# Reshaping a nanobody against a nuclear transport factor 2 family protein

A glutamate sits on a strand of the target, offering a binder both its backbone and its charged side chain. Around it lie small hydrophobic residues and, on a nearby helix, an arginine. The target is a nuclear transport factor 2 family protein from a Dehalococcoidia bacterium, and the binder is a nanobody. Every structure and binding effect here is inferred by computation, not observed in an experiment.

Target sequence: MSQDEDRIAMLRRLYEAFNRRDIDAVLPMLTEDIDWPNMMERTRAVGHDEVRAYWEYQFTQVSPNVEPVAFEIDEDRVLVAVHQVIRALDGSIRSNTHIAHAYAFDGPLIASMHVYANMDDAWAGED

Starting nanobody: DVQLVESGGGLVQPGGSLRLSCAASESVSSRNIMAWYRQGPGEQRELVAVIARSGIPDYADSVKGRFTISRDNAKNMVYLLMSNLRPEDTAVYYCNRWPGEPWGQGTQVTVSS

Folding the sequences together gives this model.
């Protein structure tokens, strides 16, 4: 399989694991110094401990479901078209959005992720 | 500026096949994730298939293995080949760029004996 195919396959597994709340399955896909968005506080979570703490807290507040719809390759990044449904813990829908994720890699591991309002913004944000 | 025209629908027997076509402008088809959606009677519109700019496809579970999305960027066309059709596939089918708006008239597919 090509590097792009391997990265896409890993990302599919990442979303599946996240949606079942399996943090332990996701962390090994991330670099030691992973840079991940904390969308609840509008800041960054850096490293495995901060990412775990953020996700554990998030799951006590809301129930996100994040479905990858399509994958695009932009040189060494993978851009993902995402359908995100966030439910309250009682199951009521709080939001239903179509957004974009951009992943950068260090070798076989994810080094950073950024959230964009749409795919056009993700393409433009390739700084 | 978004101009998308769906065609190829019709009446077909269960187990039959149809090929839907979507004519789009170059700027729409070549620069976007293209998708087929459908809406059955009294139902919400659902995503059926997508194709990335690179040509990577993805499908709803309900059609996986039976439907094939493809694109021809030289002709600014997107296609949906539907095989082994079932009555449950009866719907108006829409082509659009993901995540889709505004919507056109679509093309009706009716699967009935």
């Amino acid at each position: 399989m090509s590097q792009d195919e391997d990265r896409i396959a890993m990302l599919r597994r990442l979303y599946e694991a996240f949606n079942r709340r399996d943090i332990d399955a996701v962390l090994p896909m991330l670099t030691e110094d992973i840079d991940w968005p904390n969308m609840m506080e509008r800041t960054r979570a850096v490293g495995h401990d901060e990412v775990r703490a953020y996700w554990e807290y998030q799951f006590t507040q809301v129930s996100p479901n994040v479905e990858p719809v399509a994958f695009e390759i932009d040189e060494d990044r993978v851009l993902v078209a995402v359908h995100q449904v966030i439910r309250a813990l009682d199951g009521s829908i709080r939001s239903n959005t179509h957004i974009a994720h951009a992943y950068a890699f260090d070798g076989p591991l994810i080094a950073s992720m950024h959230v964009y309002a749409n795919m056009d913004d993700a393409w433009a944000g390739e700084d | 500026d978004v101009q998308l025209v769906e065609s190829g629908g019709g009446l077909v027997q269960p187990g039959g096949s149809l090929r839907l076509s979507c004519a789009a402008s170059e700027s729409v088809s070549s620069r976007n994730i293209m998708a087929w959606y459908r809406q059955g009677p009294g139902e919400q519109r659902e995503l059926v298939a997508v194709i990335a700019r690179s040509g990577i496809p993805d499908y709803a579970d309900s059609v996986k293995g039976r439907f094939t999305i493809s694109r021809d960027n030289a002709k600014n066309m997107v296609y949906l080949l539907m095989s082994n059709l079932r009555p449950e596939d009866t719907a108006v089918y829409y082509c659009n760029r993901w995540p889709g708006e505004p919507w056109g008239q679509g093309t009706q597919v009716t699967v009935s004996s």

Numbering runs sequentially along each chain, without an antibody scheme. That glutamate is target Glu72, and the arginine is target Arg12. Every change is to the nanobody, and each candidate is built on the current lead, which it replaces only if superior.

## Methionine in place of Trp98, serine in place of Pro99

What happens when these neighbours in the CDR3 loop change together?

Prediction: The pair is expected to hurt greatly. In the current lead, Trp98 lies against target Val69, Ala81, Val82 and His98, and Pro99 also meets that histidine. The candidate has no reliable docked position. Losing a broad ring or the proline's stiffness could each be responsible.

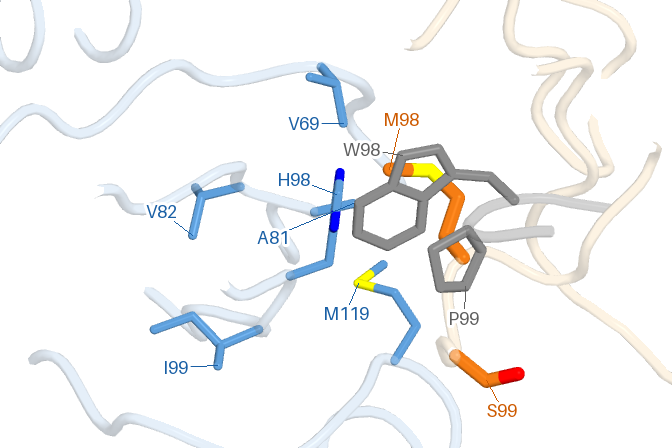
Met98 and Ser99 near target Val69, Ala81, Val82 and His98, with old side chains gray, new ones orange and target residues blue. Only one of the repeated predictions is pictured each time, with dashes for its possible hydrogen bonds; the description keeps to bonds found in a majority of the models.

## Leucine in place of Val50, histidine in place of Ala52

How does CDR2 respond to larger side chains at these positions?

Prediction: The candidate is far inferior by the score. Val50 rests on target Val69 and Ala52 on target Glu72, but after the changes no convincing complex forms. Crowding against the strand is plausible, though either change could cause it.

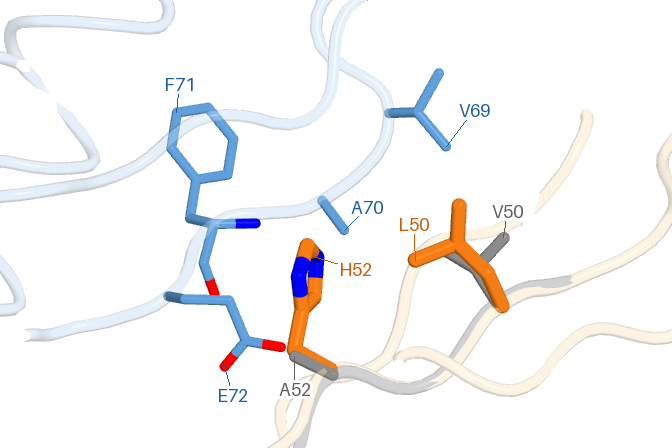
Leu50 and His52, laid onto the earlier design's pose, beside target Val69 to Glu72.

## Leucine in place of Ser54

Ser54, in CDR2, only grazes target Phe71 and Glu72. What does leucine do there?

Prediction: It is expected to hurt badly. The model can no longer place the nanobody with confidence. A bulky, oily side chain may fit poorly beside the glutamate, even where the original contact is light.

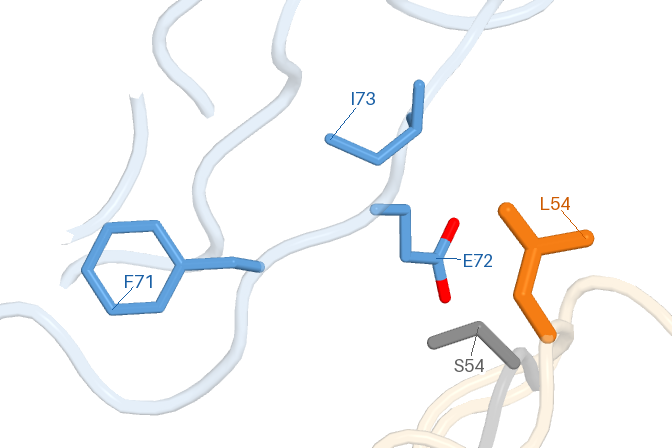
Leu54 with target Phe71, Glu72 and Ile73.

## Glycine in place of Arg53

What follows from removing this CDR2 side chain altogether?

Prediction: The change is expected to help, and the candidate becomes the current lead. Arg53 leans on target Glu72 and Trp123 and hydrogen-bonds to Glu72 through its backbone. Glycine keeps that bond, while binder Arg31 takes up contact with Trp123. Glycine's freedom may let the loop settle more comfortably against the strand.

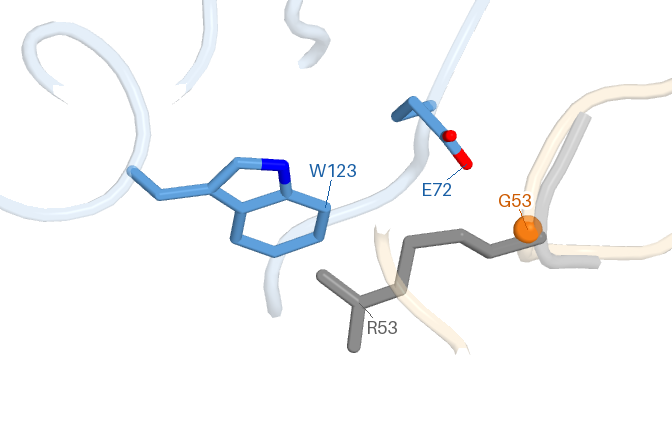
Gly53 with target Glu72 and Trp123.

## Glutamate in place of Ser54, valine in place of Trp98

What about an acid in CDR2 together with a smaller hydrophobe in CDR3?

Prediction: By the score, this candidate is much inferior. In the current lead, Ser54 has a backbone hydrogen bond to target Glu72 and Trp98 covers the patch around target Ala81. The candidate finds no dependable pose. Repulsion between glutamates and a poorly covered patch are both possible causes.

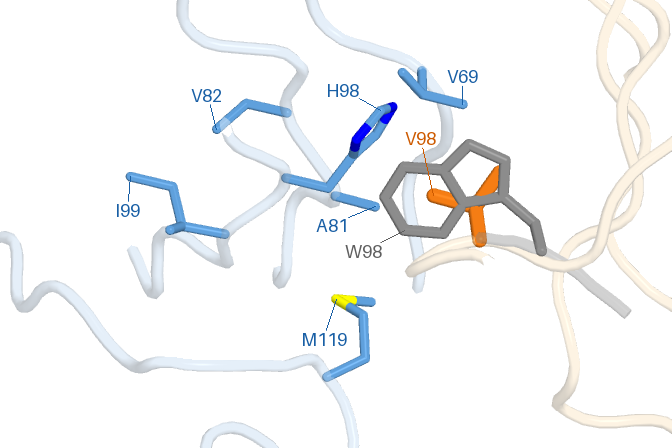
Val98 with target Val69, Ala81, Val82 and His98.

## Serine in place of Val50, lysine in place of Pro57

How do two more polar residues fare in CDR2?

Prediction: Together they are expected to help, and both pass into the current lead. Where Val50 simply touches target Val69, Ser50 hydrogen-bonds to its backbone. Pro57 only brushes target Arg12, and Lys57 has no lasting partner. Elsewhere, binder Leu47 gains contact with Val69, while binder Ser54 adds a hydrogen bond to target Glu72 and Ile56 settles against it. The serine's new bond is an appealing explanation, but releasing the proline may also matter.

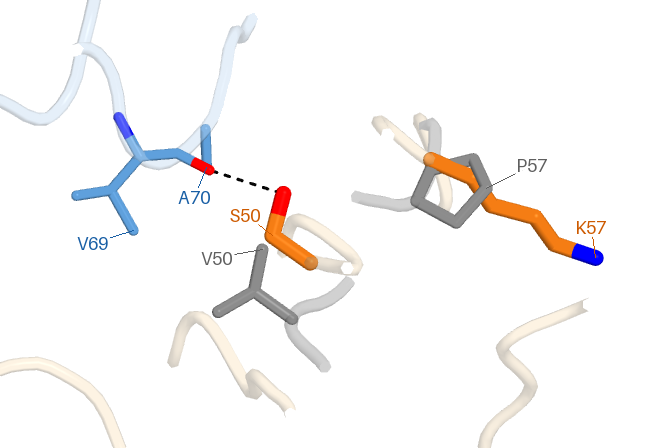
Ser50 and Lys57, with target Val69 and Ala70.

## Lysine in place of Arg31, asparagine in place of Asp58

What comes of swapping one base for another in CDR1 and neutralising an acid in CDR2?

Prediction: The candidate is superior by the score and takes over as the current lead. Arg31's faint contact with target Trp123 disappears with lysine. Asp58 forms a salt bridge with target Arg12, whereas Asn58 hydrogen-bonds to that arginine and to the backbone of target Pro68 and Val69. Both touch target Phe71, as binder Ile56 now does. An amide can donate hydrogen bonds that a carboxylate cannot, which may suit this strand, although neither change is tested alone.

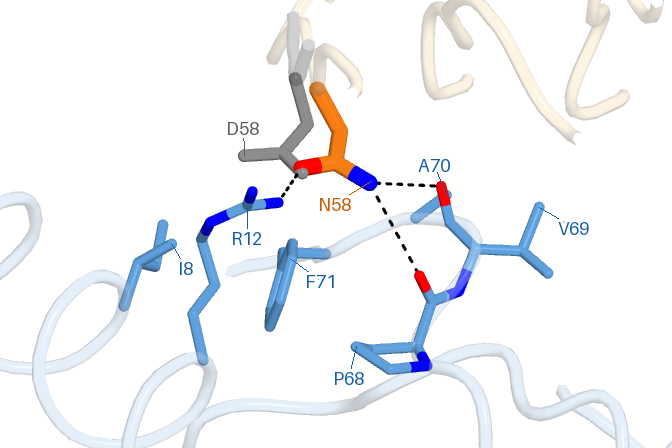
Asn58 among target Arg12, Pro68, Val69 and Phe71.

## Valine in place of Ser50, arginine in place of Gly53

What if these two starting residues return?

Prediction: The reversal is expected to hurt severely. Val50 touches target Val69 but cannot make serine's hydrogen bond. Arg53 keeps the backbone bond to target Glu72 and adds a salt bridge to target Asp120. Meanwhile binder Leu47, Ile56 and Asn58 lose contact with target Glu67, Glu72 and Phe71, respectively. The new ion pair apparently cannot offset a looser fit along the strand.

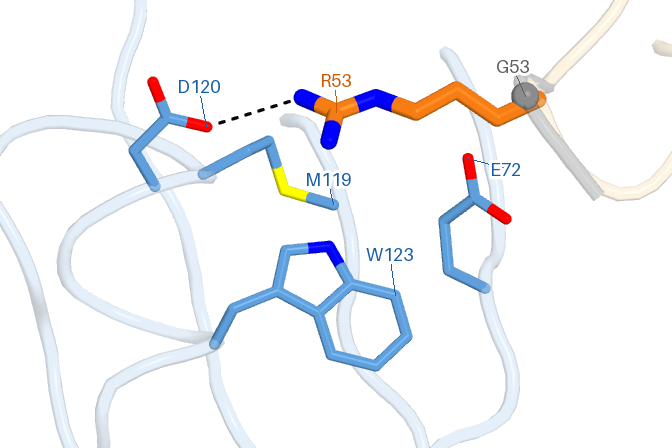
Arg53 with target Glu72, Asp120 and Trp123.

## Leucine in place of Ile33, leucine in place of Trp98

How do leucines serve in CDR1 and CDR3?

Prediction: The result is far inferior by the score. Leu33 keeps isoleucine's contact with target Ala70 and adds target Met119, but Leu98 retains only Val69 from tryptophan's patch. Binder Ile56 reaches target Ile73, while Leu47, Ser50 and Ser54 each lose a contact. The uncovered patch is the likelier cause, though the changes come together.

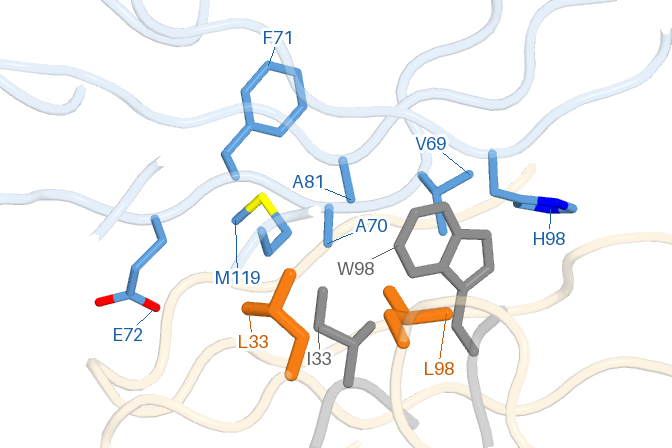
Leu33 and Leu98 with target Val69, Ala70, Ala81, His98 and Met119.

## Glycine in place of Ser50, glutamate in place of Pro99

What happens with no side chain at one position and an acid at the other?

Prediction: This combination is expected to hurt. Gly50 gives up the hydrogen bond to target Val69 and hardly reaches it, and Glu99 only skims target His98, where proline sits snugly. Binder Ile56 also leaves target Glu72. New contacts, from binder Trp98 to target Ile99 and Met119 and from Asn58 to Val69, seem not to compensate.

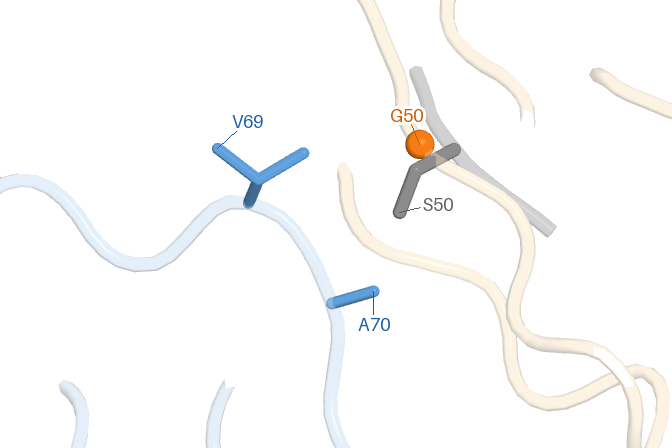
Gly50 beside target Val69 and Ala70.

## Isoleucine in place of Asn58

What does a hydrophobe do at this hydrogen-bonding position?

Prediction: The two designs are about level by the score, so the current lead keeps Asn58. Isoleucine gives up the bonds to target Arg12, Pro68 and Val69 and nestles against Val69 and Phe71. Binder Leu47 loses target Glu67. Nonpolar contact can apparently stand in for hydrogen bonding here.

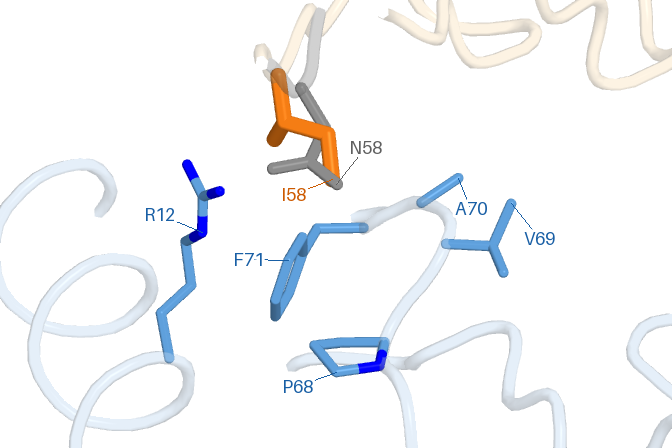
Ile58 among target Arg12, Pro68, Val69 and Phe71.

## Methionine in place of Ser50, leucine in place of Trp98

How does this pair of medium-sized hydrophobes fare?

Prediction: It is expected to hurt a great deal. The current lead's Ser50 bond to target Val69 and its Trp98 contacts give way to an uncertain pose. Methionine may be too long for a spot against the target's backbone, and leucine too small to replace the ring.

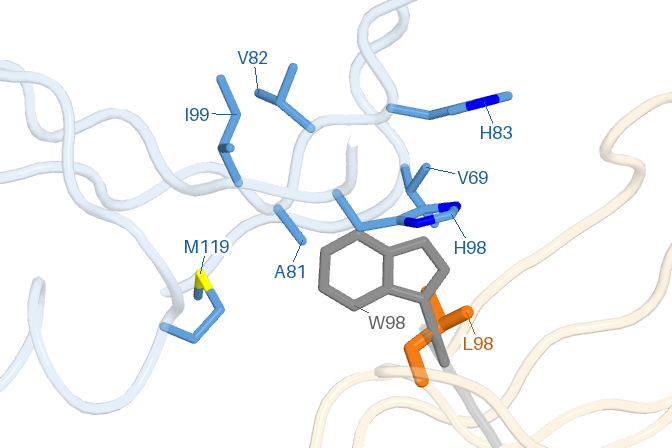
Leu98, laid onto the earlier design's pose, with target Val69, Ala81, Val82 and His98.

## Arginine in place of Gly53, leucine in place of Trp98

What if CDR2 gains bulk while CDR3 sheds some?

Prediction: The score marks this candidate as far inferior. Arg53 preserves glycine's backbone bond to target Glu72 but adds nothing. Leu98 holds target Val69 while losing Ala81, Val82 and His98, and binder Leu47 slips off target Glu67. Both changes may contribute.

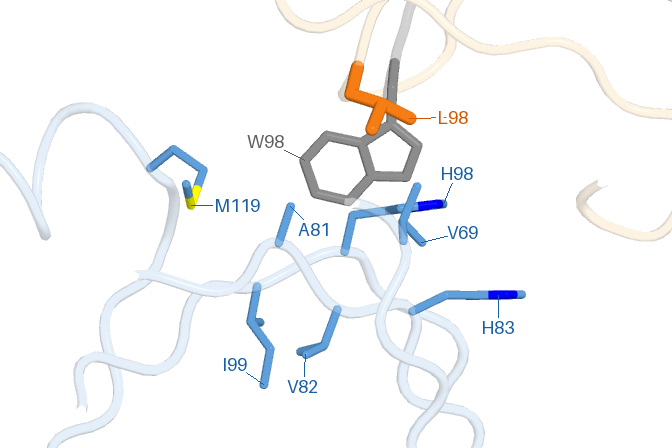
Leu98 with target Val69, Ala81, Val82 and His98.

## Valine in place of Ile33, glutamine in place of Tyr59

What follows from trimming one residue in CDR1 and replacing a ring in CDR2?

Prediction: These changes are expected to hurt. Val33 meets target Ala70 as isoleucine does. Tyr59's backbone hydrogen bond to target Arg12, however, fades to a glancing contact with glutamine. Tyrosine may hold that backbone in position, though the shorter Val33 could share the blame.

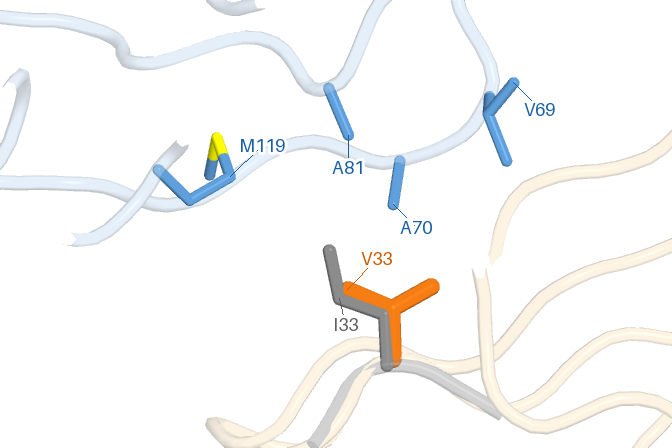
Val33 with target Val69, Ala70, Ala81 and Met119.

## Phenylalanine in place of Ala52

What does an aromatic ring do at this CDR2 position?

Prediction: A large loss is expected. Alanine's methyl group sits against target Glu72, and with phenylalanine no trustworthy pose emerges. Together with the earlier histidine candidate, this suggests there is little room here.

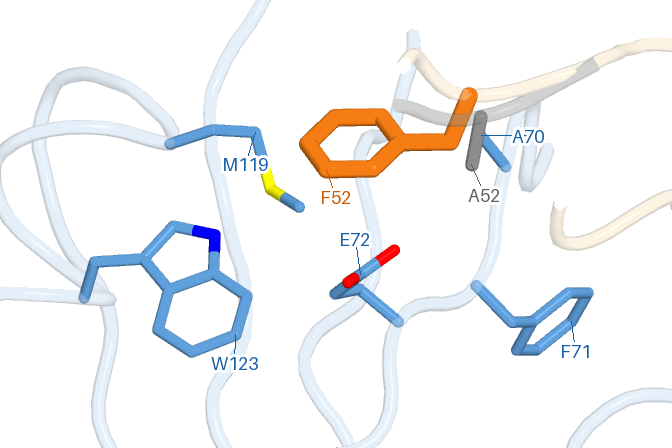
Phe52 with target Ala70, Phe71, Glu72 and Met119.

## Alanine in place of Ser54

What difference does one hydroxyl make?

Prediction: Removing it is expected to hurt. Ser54 bonds to target Glu72 through both backbone and side chain, and alanine keeps only the backbone bond. Binder Ile56 shifts from Glu72 to target Ile73. Since leucine also fares poorly, the position seems to favor a residue both small and polar.

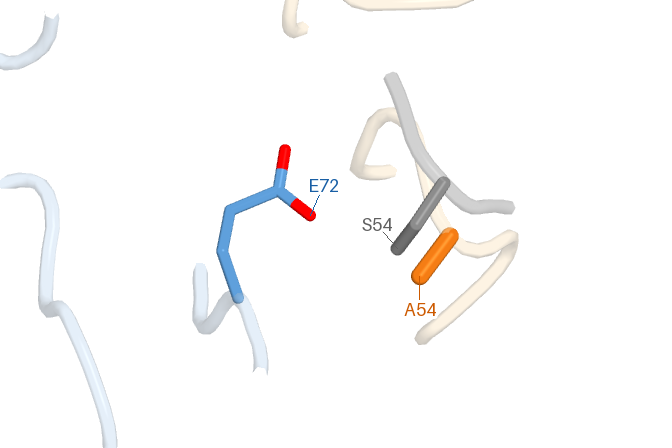
Ala54 beside target Glu72.

## Proline in place of Ser50

How does a rigid ring behave against the target's strand?

Prediction: Proline is much inferior by the score. It still touches target Val69 but has no donor for serine's hydrogen bond. Binder Asn58 loses its bond to target Pro68, and Leu47 and Ile56 part from target Glu67 and Glu72. Proline may also distort the nanobody's own strand.

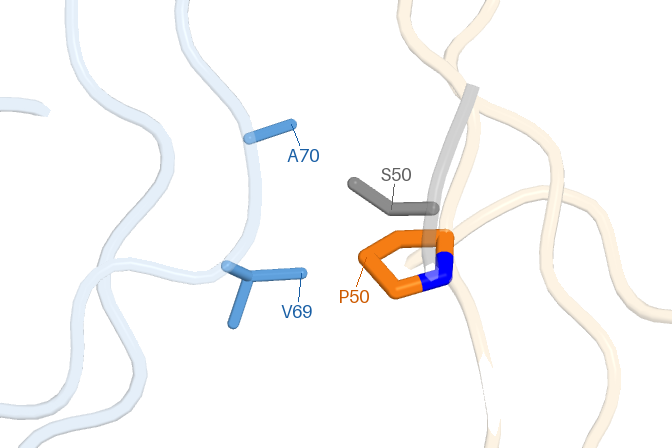
Pro50 beside target Val69 and Ala70.

## Valine in place of Ser50, lysine in place of Tyr59

What results from changing both ends of this CDR2 stretch?

Prediction: The pair is expected to hurt heavily. Val50 touches target Val69 without the hydrogen bond, and Lys59 loses tyrosine's backbone bond to target Arg12, perhaps through charge repulsion. Binder Leu47, Ile56 and Asn58 shed the same contacts as when valine last returned, which points toward position 50.

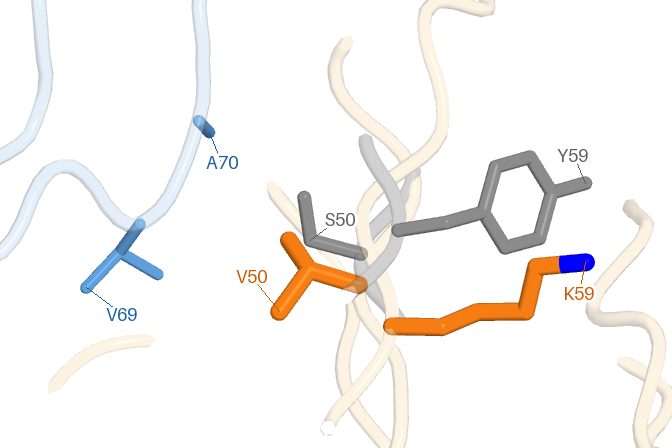
Val50 and Lys59, with target Val69 and Ala70.

## The resulting design

The best design carries Lys31, Ser50, Gly53, Lys57 and Asn58. It is far superior to the start by the score, and its predicted interface is confident.

Final nanobody: DVQLVESGGGLVQPGGSLRLSCAASESVSSKNIMAWYRQGPGEQRELVASIAGSGIKNYADSVKGRFTISRDNAKNMVYLLMSNLRPEDTAVYYCNRWPGEPWGQGTQVTVSS

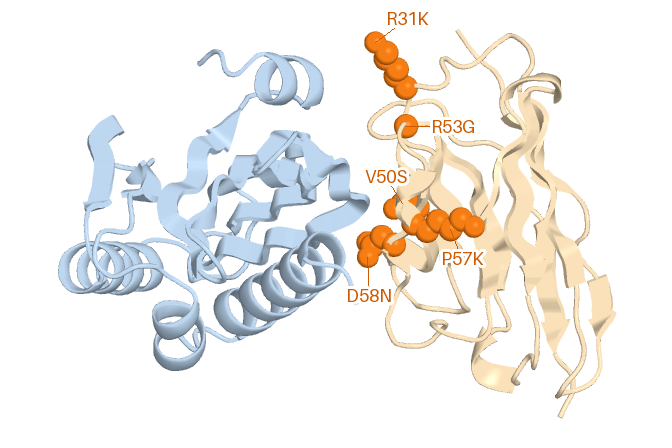
The whole final complex, with the target pale blue, the nanobody pale orange and side chains that differ from the start as orange spheres.

## What this target wants

The predictions favor a close fit of CDR2 along the target strand from Glu67 to Glu72. They prefer serine at binder position 50, bonding to the backbone of target Val69, and a compact Ala52, Gly53 and Ser54 around target Glu72. Binder position 58 accepts either asparagine's hydrogen bonds or isoleucine's nonpolar contacts. Binder Leu47 and Ile56 add hydrophobic support, Ile33 meets target Ala70, and Tyr59's backbone and framework Asp61 engage target Arg12.

In CDR3, the predictions favor keeping Trp98 over target Val69, Ala81, Val82 and His98, with Pro99 beside it. Every candidate lacking the tryptophan is far inferior, although each carries a second change.

The computed results argue against bulk at binder positions 52 to 54, hydrophobes or proline at 50, and smaller residues at 98. They also caution against valuing a salt bridge above the fit along the strand.